The target is a GP-PDE domain-containing protein from Synechococcales, possibly a single domain of it.

Target sequence: MPYISPDSNTDRVFNNADSFAMVFDATWRKLTEKNTYETQNEKIISALDAMSDHPFMISSPETARQVATFRIRLLELD

Starting nanobody (VHH), numbered sequentially along the chain: QVQLVESGGGLVQAEGSLRLSCLVSGDISNLYAAGWYRQAPGKQREFVARIGVDGDTKYADSVRGRFTISKDNSKKTLYLQMGSLQPEDTAVYYCRLLTERFYWGQGTQVTVSS

Here is the predicted structure of the unmutated complex.
Amino acid sequence: MPYISPDSNTDRVFNNADSFAMVFDATWRKLTEKNTYETQNEKIISALDAMSDHPFMISSPETARQVATFRIRLLELD
Amino acid sequence: QVQLVESGGGLVQAEGSLRLSCLVSGDISNLYAAGWYRQAPGKQREFVARIGVDGDTKYADSVRGRFTISKDNSKKTLYLQMGSLQPEDTAVYYCRLLTERFYWGQGTQVTVSS
Repeated sequence: MPYISPDSNTDRVFNNADSFAMVFDATWRKLTEKNTYETQNEKIISALDAMSDHPFMISSPETARQVATFRIRLLELD
Repeated sequence: QVQLVESGGGLVQAEGSLRLSCLVSGDISNLYAAGWYRQAPGKQREFVARIGVDGDTKYADSVRGRFTISKDNSKKTLYLQMGSLQPEDTAVYYCRLLTERFYWGQGTQVTVSS
């Protein structure tokens, strides 16, 4: 990277797509294991709501939804 | 289109109380959850409380026992009752709705003096 700010604020450690994706995958698997009969969209919203306090969900909630959609496609592959 | 208007902020002495309101307008038939967030000077916005359409609540550890989130469906209003206020609670407070997408209010300032 050409330049990196010397910002070591702890919210930057938690506020990224990879951190979000890891927690999302675990959340999604738990919802799937509970065998709920929601539409996929309702299940996505339930997962995002469960992560309401995640820094990425606070700063970038629409991007977080896009990442969630991508993760679901990956998790559905065999 | 959904719009959110916060009110009830202001200046209050430590140990005081304040009630924030968030008036919702527009179609919220798909409302899933609503919440309060805050941003102190120089800090990232942080979670305060959320309430689901079924009434389930969750609070940040820093406000548990002092703040109460509630809603009045007939008035389309979300509330945050804040008690035992401390200077560390000084922030701009935002409401947020979760439907099929996220909606934010513009915020209301809360300032707690010692």

All structures and outcomes here are computed rather than measured, with each effect taken from a comparison of predicted interfaces.

## Design 1: L98I

L98, in the binder's CDR3, rests against I45 and D49 on a target helix. With isoleucine in its place, computed binding goes down sharply. The model cannot place the variant with confidence, so there are no new contacts to read. Isoleucine branches closer to the backbone than leucine, which may fit poorly in this particular parent.

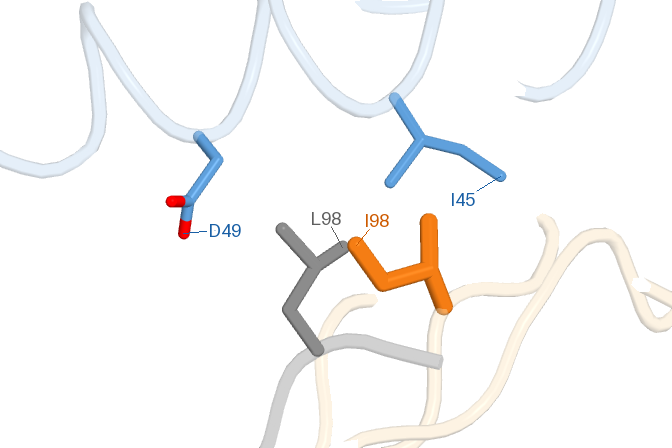
L98I beside the target's I45 and D49, with the old side chain in gray, the new one in orange and target residues in blue. In every panel, a dashed line is a polar contact in that particular model; the description keeps to bonds found in a majority of the models.

## Design 2: Y32F

Y32, in CDR1, lies against the target's I45, S46 and D49 and hydrogen-bonds to S46. Computed binding goes up when it becomes phenylalanine, and this design is the new parent. The ring keeps the same neighbors without the hydrogen bond, while the binder's F102 loses contact with the target's L48. The hydroxyl may have cost more to desolvate than its bond returned.

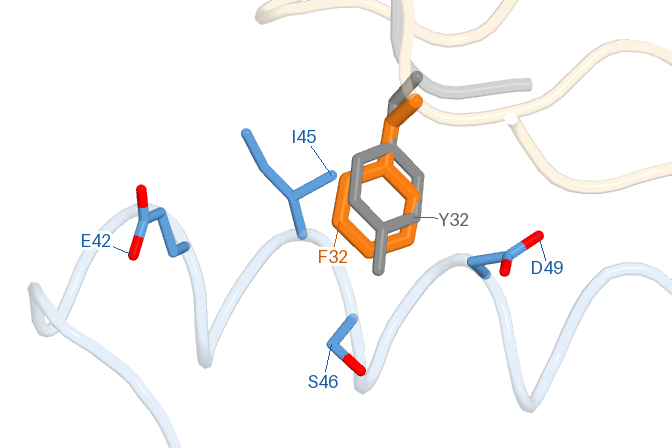
Y32F with the target's E42, I45, S46 and D49.

## Design 3: R101D

R101, in CDR3, only grazes the target's R65. Reversing its charge sends computed binding steeply down and leaves no reliable pose. An aspartate might seem the better neighbor for an arginine, so the contacts do not explain the loss.

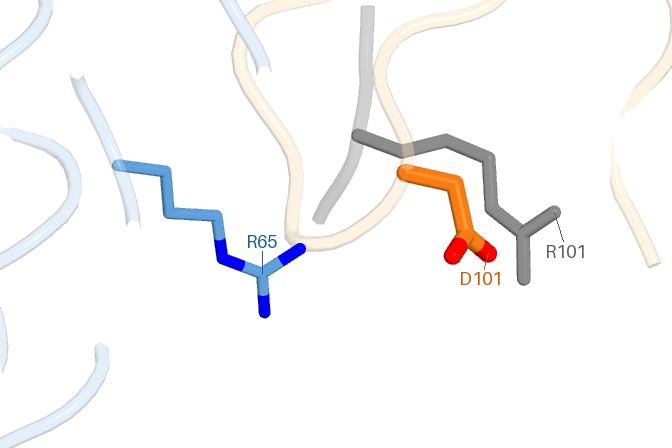
R101D near the target's R65.

## Design 4: F32L

This mutation replaces the CDR1 ring that covers the target's I45, S46 and D49 with a smaller aliphatic group. Computed binding is about level, and the parent stays. L32 has no lasting contact with the target, but the binder's A33 now meets the target's D49, and its R50 lies against D49 and S52. These contacts may make up for the missing ring.

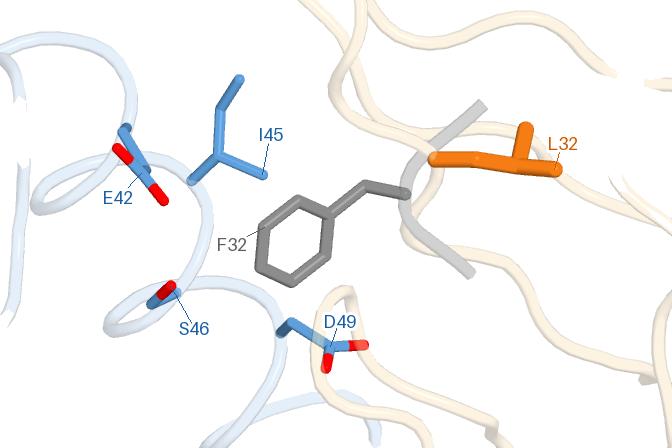
F32L with the target's E42, I45, S46 and D49.

## Design 5: R96L

R96, at the base of CDR3, donates a hydrogen bond to the backbone of the target's M57. Leucine here takes computed binding far down, and the complex is no longer well defined. A hydrocarbon side chain cannot donate that bond, which is a likely part of the cost.

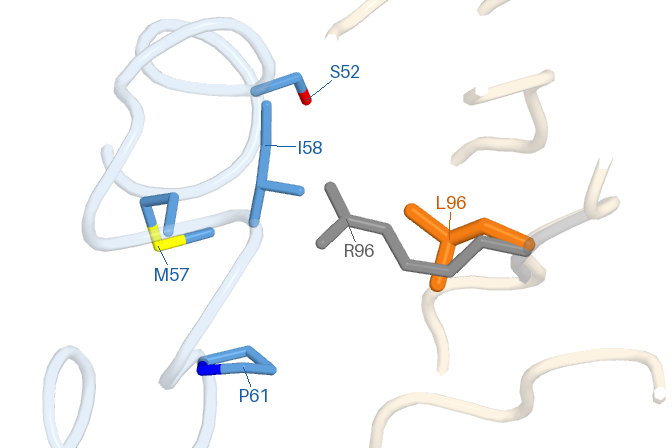
R96L laid onto the parent's pose, with the target's S52, M57, I58 and P61.

## Design 6: L98Y

Tyrosine replaces the CDR3 leucine that sits against the target's I45 and D49. The result is a large drop in computed binding, with no trustworthy placement of the binder. A long, rigid ring is probably more than the space against this helix can hold.

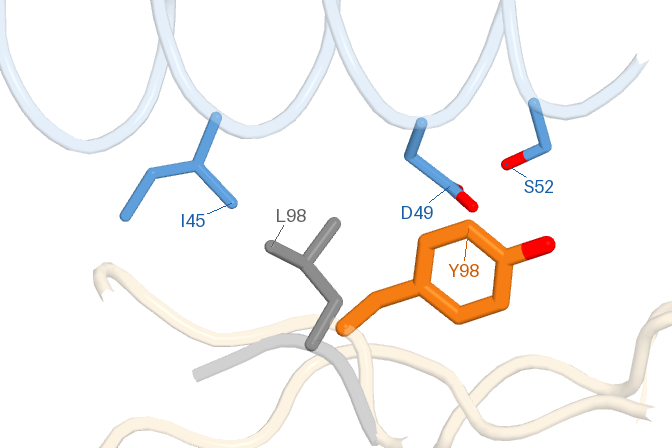
L98Y laid onto the parent's pose, with the target's I45, D49 and S52.

## Design 7: F102V

F102, in CDR3, covers the target's M57 and P61. Computed binding goes down heavily with valine, and the pose becomes uncertain. Methionine and proline offer a nonpolar surface well suited to a phenyl ring, and valine is probably too short to cover it.

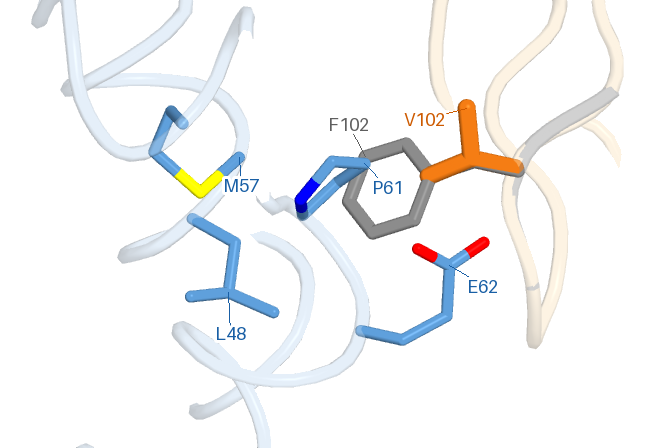
F102V laid onto the parent's pose, with the target's L48, M57, P61 and E62.

## Design 8: R96I

The binder's R96, hydrogen-bonded to the backbone of the target's M57, now becomes isoleucine. Computed binding again goes far down, and no dependable pose emerges. Since isoleucine fares like leucine, the loss of arginine's long polar side chain seems to matter more than the branching of its replacement.

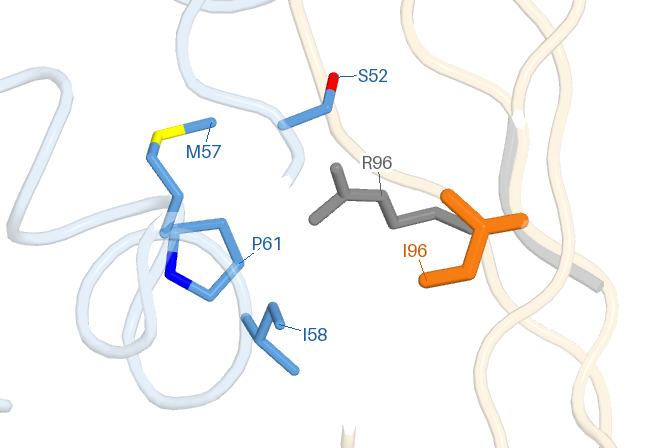
R96I laid onto the parent's pose, with the target's S52, M57, I58 and P61.

## Design 9: A33S, T99S, E100N

A33 in CDR1 brushes the target's D49. In CDR3, T99 brushes the target's I45, and the backbone of E100 hydrogen-bonds to the target's R65. With all three mutated, computed binding barely moves, and the parent is kept.

S33 touches and hydrogen-bonds to the target's D49, and the backbone bond to R65 passes from binder position 100 to S99. The binder's R50 adds a hydrogen bond to the D49 backbone and settles against D49 and S52, while F32 leaves the target. Gains and losses may cancel, though the mutations cannot be judged separately here.

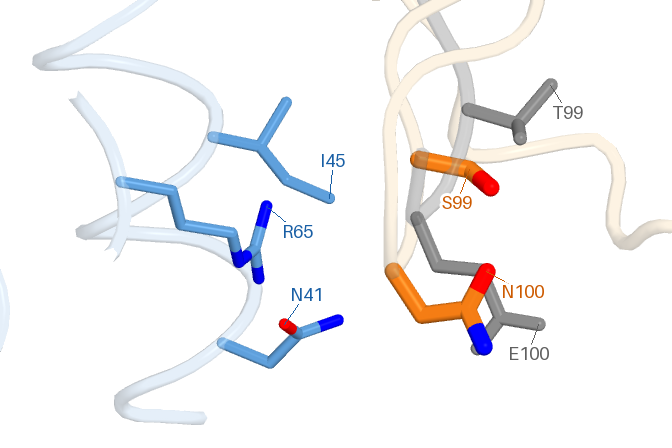
T99S and E100N with the target's N41, I45 and R65.

## Design 10: T99L

T99 has only a glancing contact with the target's I45. A leucine in this CDR3 position brings computed binding down sharply, and the model finds no convincing pose. So light a contact does not account for the loss; the loop itself may need a small or polar residue here.

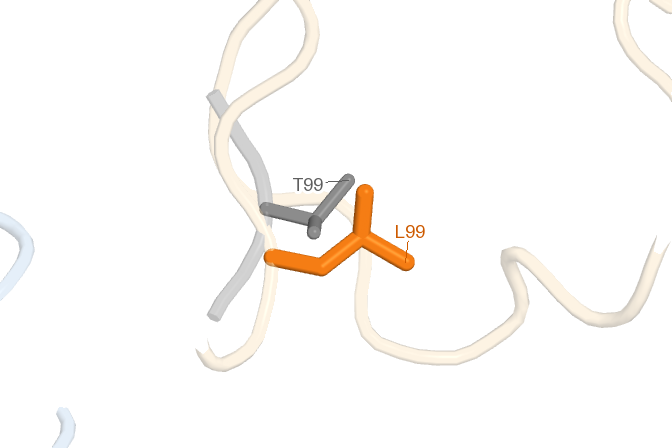
T99L, with no target residue close enough to be drawn.

## Design 11: R96N

Asparagine puts a short, neutral hydrogen-bond donor in place of the CDR3 arginine that reaches the backbone of the target's M57. Down goes computed binding, by a wide margin, and the binder's position is unresolved. Polarity alone appears insufficient without arginine's reach and charge.

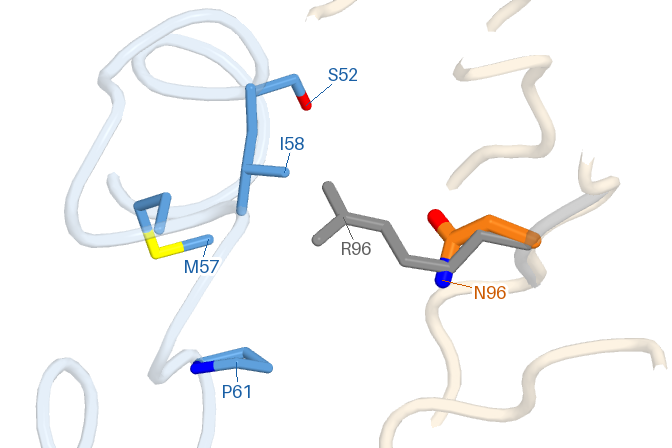
R96N laid onto the parent's pose, with the target's S52, M57, I58 and P61.

## Design 12: F32S, R50Y, K58R

The binder's F32 lies on the target's I45, S46 and D49. In CDR2, R50 forms a salt bridge with the target's D49, and K58 forms one with its D53. Together the mutations push computed binding far down and leave the pose in doubt. Losing the positive charge opposite D49 is a plausible cause, but the smaller residue at 32 or the bulkier cation at 58 could also contribute.

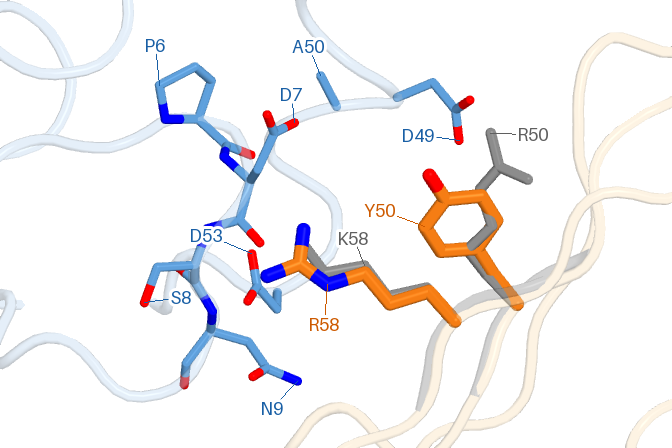
K58R and R50Y laid onto the parent's pose, with the target's P6, D7, S8, N9, D49, A50 and D53.

## Design 13: E100D

E100, in CDR3, hydrogen-bonds to the target's R65 through its backbone. Shortening it to aspartate leaves computed binding essentially unchanged, so the mutation is not carried forward. D100 makes the same bond, as might be expected of a contact that does not use the side chain.

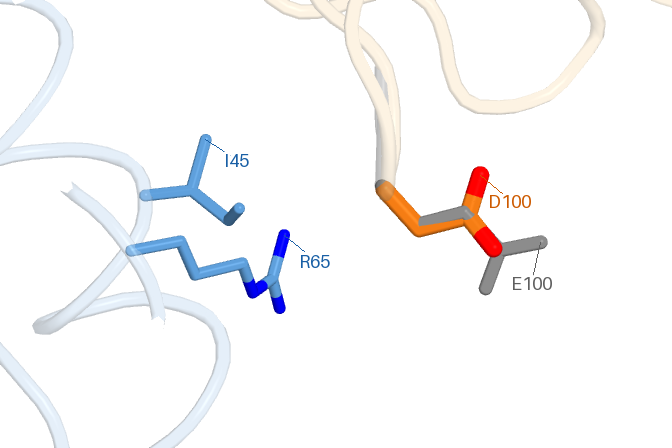
E100D with the target's I45 and R65.

## Design 14: R96K

Lysine keeps the positive charge of the binder's R96, the residue that bonds to the backbone of the target's M57. Computed binding goes down steeply, with no settled pose. Taken with leucine, isoleucine and asparagine, this suggests that the site needs arginine's flat guanidinium group, which reaches farther and donates hydrogen bonds in several directions.

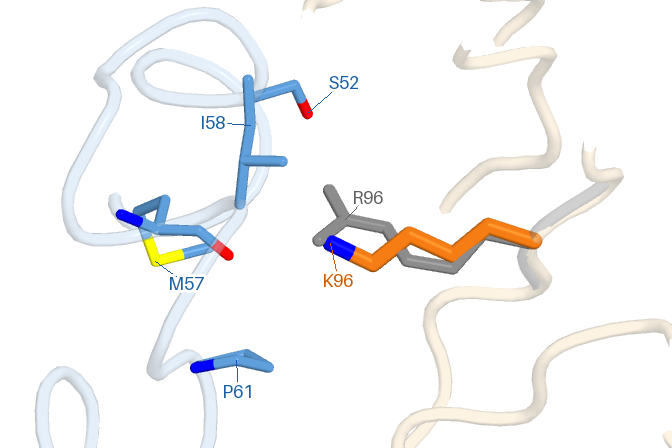
R96K laid onto the parent's pose, with the target's S52, M57, I58 and P61.

## Design 15: T99S

This time the CDR3 threonine that skims the target's I45 becomes serine with no other mutation. Computed binding goes up, and the design becomes the parent, carrying Y32F and T99S.

The pose shifts, and the backbone of S99 hydrogen-bonds to the target's R65. The binder's A33 meets the target's D49 and its R50 lies against D49 and S52, while F32 lets go of I45, S46 and D49. Removing a methyl group may let the loop seat differently, which fits the poor showing of the bulkier leucine. Design 9 had the same serine without a gain, so its other mutations apparently offset the benefit.

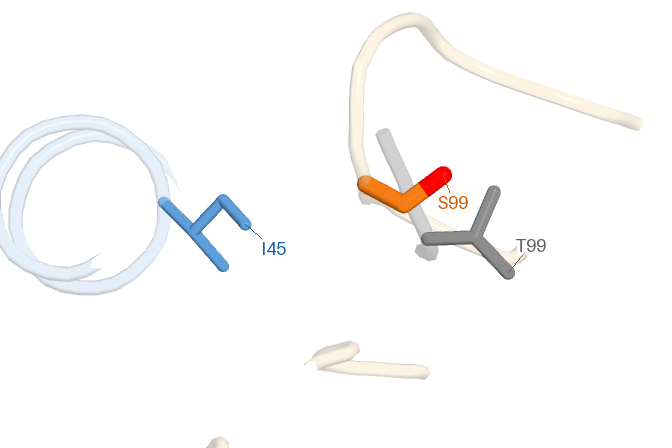
T99S near the target's I45.

## Design 16: R101D

In the new parent, the binder's R101 still makes only marginal contact with the target's R65. Aspartate once more drives computed binding far down. D101 holds no stable contact, although the neighboring F102 now touches R65. Repulsion from the target's nearby E62 or a disturbed CDR3 is possible, but the contacts establish neither.

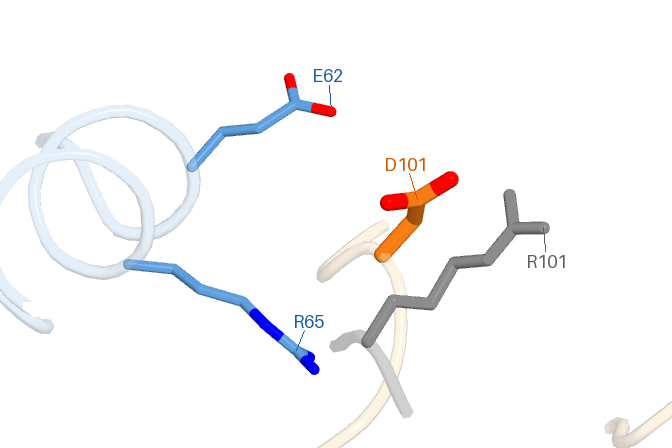
R101D with the target's E62 and R65.

## Design 17: F102Y

The binder's F102 now lies across the target's M57, P61 and E62. Adding a hydroxyl makes computed binding go down sharply. Y102 keeps M57 and P61 but loses E62. The binder's R96 regains its bond to the target's M57 backbone, but A33 parts from the target's D49 and R50 from S52. Even the end of a close, like-charge approach between the binder's D56 and the target's D49 does not compensate. With valine also faring badly, the site seems to want a full-sized ring without a polar tip.

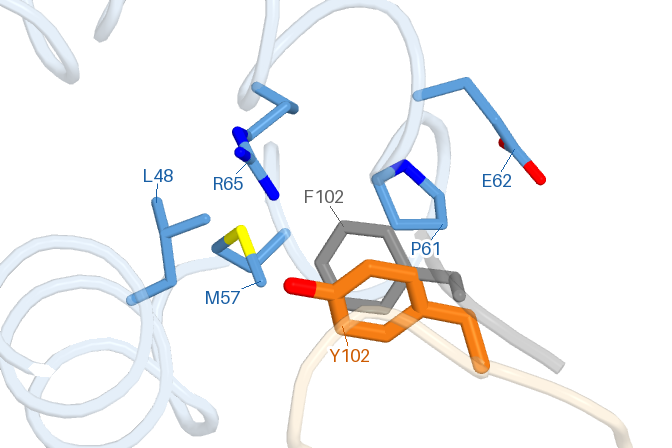
F102Y with the target's L48, M57, P61, E62 and R65.

## Design 18: R50N, L98I, F102Q

The binder's R50 holds the target's D49 through a salt bridge and a backbone hydrogen bond, and also touches S52. L98 sits against the target's I45, L48 and D49, and F102 against its M57, P61 and E62. Computed binding goes down by a large step, and no credible pose remains. Removing both the cation and the phenyl ring could well explain this, but the blame cannot be divided among the mutations.

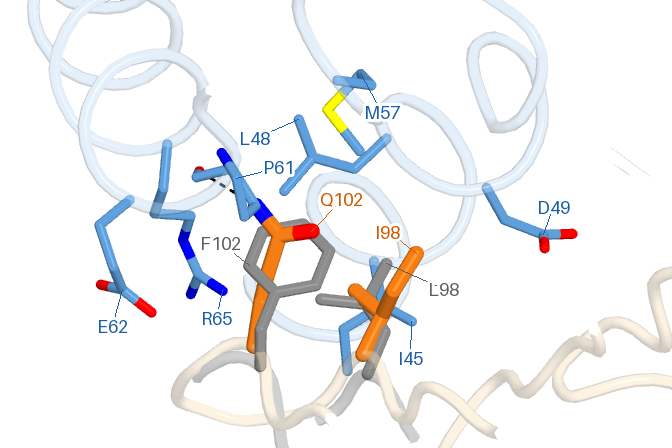
F102Q and L98I with the target's I45, L48, D49, M57, P61, E62 and R65.

## Design 19: N30S, L98I, R101S

N30, in CDR1, has no persistent target contact. In CDR3, L98 rests on the target's I45, L48 and D49, and R101 grazes its R65. With this combination computed binding goes up, and all three mutations are kept.

S30 stays off the target, I98 keeps leucine's partners, and S101 lightly touches the target's E62 and R65. The binder's R96 gives up a salt bridge to the target's D49 and a hydrogen bond to S52, instead lying against M57 and bonding to its backbone. F102 regains the target's L48. A better-seated CDR3 may underlie the gain, though no single mutation can take the credit. L98I was very costly alone in the starting design, so its effect evidently depends on context.

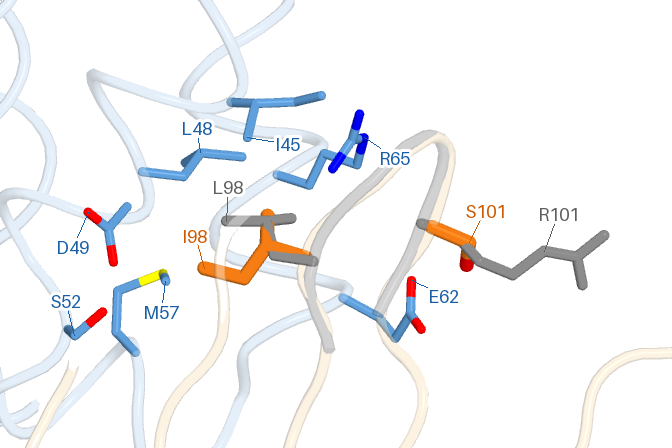
L98I and R101S with the target's I45, L48, D49, S52, M57, E62 and R65.

## What the predictions favor

Design 19 is the best overall, carrying N30S, Y32F, L98I, T99S and R101S. Its computed binding is far above that of the start, and its interface is modelled with confidence.

Final sequence: QVQLVESGGGLVQAEGSLRLSCLVSGDISSLFAAGWYRQAPGKQREFVARIGVDGDTKYADSVRGRFTISKDNSKKTLYLQMGSLQPEDTAVYYCRLISESFYWGQGTQVTVSS

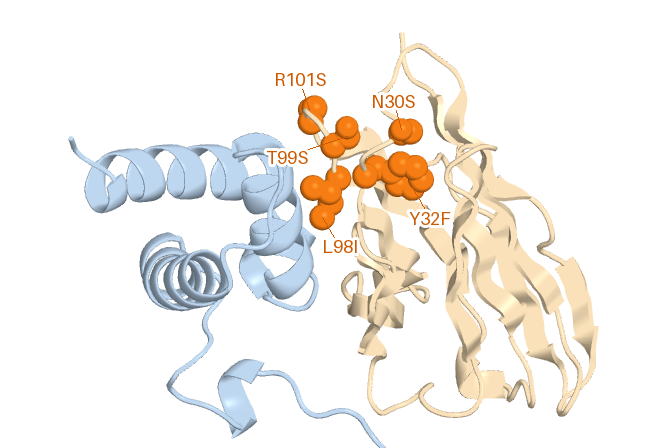
The whole final complex, with the target in pale blue, the binder in pale orange and the side chains that differ from the start as orange spheres.

The predictions favor an interface anchored by CDR3. Keep arginine at binder position 96, facing the backbone of the target's M57, and phenylalanine at 102, over the target's L48, M57, P61, E62 and R65. Every substitution tried at either position lowers computed binding sharply. Position 98 suits a medium aliphatic side chain against the target's I45, L48 and D49, with the choice of leucine or isoleucine depending on the rest of the binder. Position 99 does best as a small serine whose backbone meets the target's R65.

The target's acidic D49 and D53 pair with the binder's R50 and K58. These cations look worth keeping, although they are mutated only in combinations. The binder's framework residues Y37, R45 and F47 meet the target's S52, D53 and I58, while its L31 and V53 reach the target's E42; none of these is tested. There is more latitude at binder position 32, where phenylalanine and leucine perform alike, and at 100, where either acid serves.

The predictions argue against tyrosine at binder positions 98 and 102, leucine at 99 and aspartate at 101, and against assuming that a conservative mutation such as R96K is safe.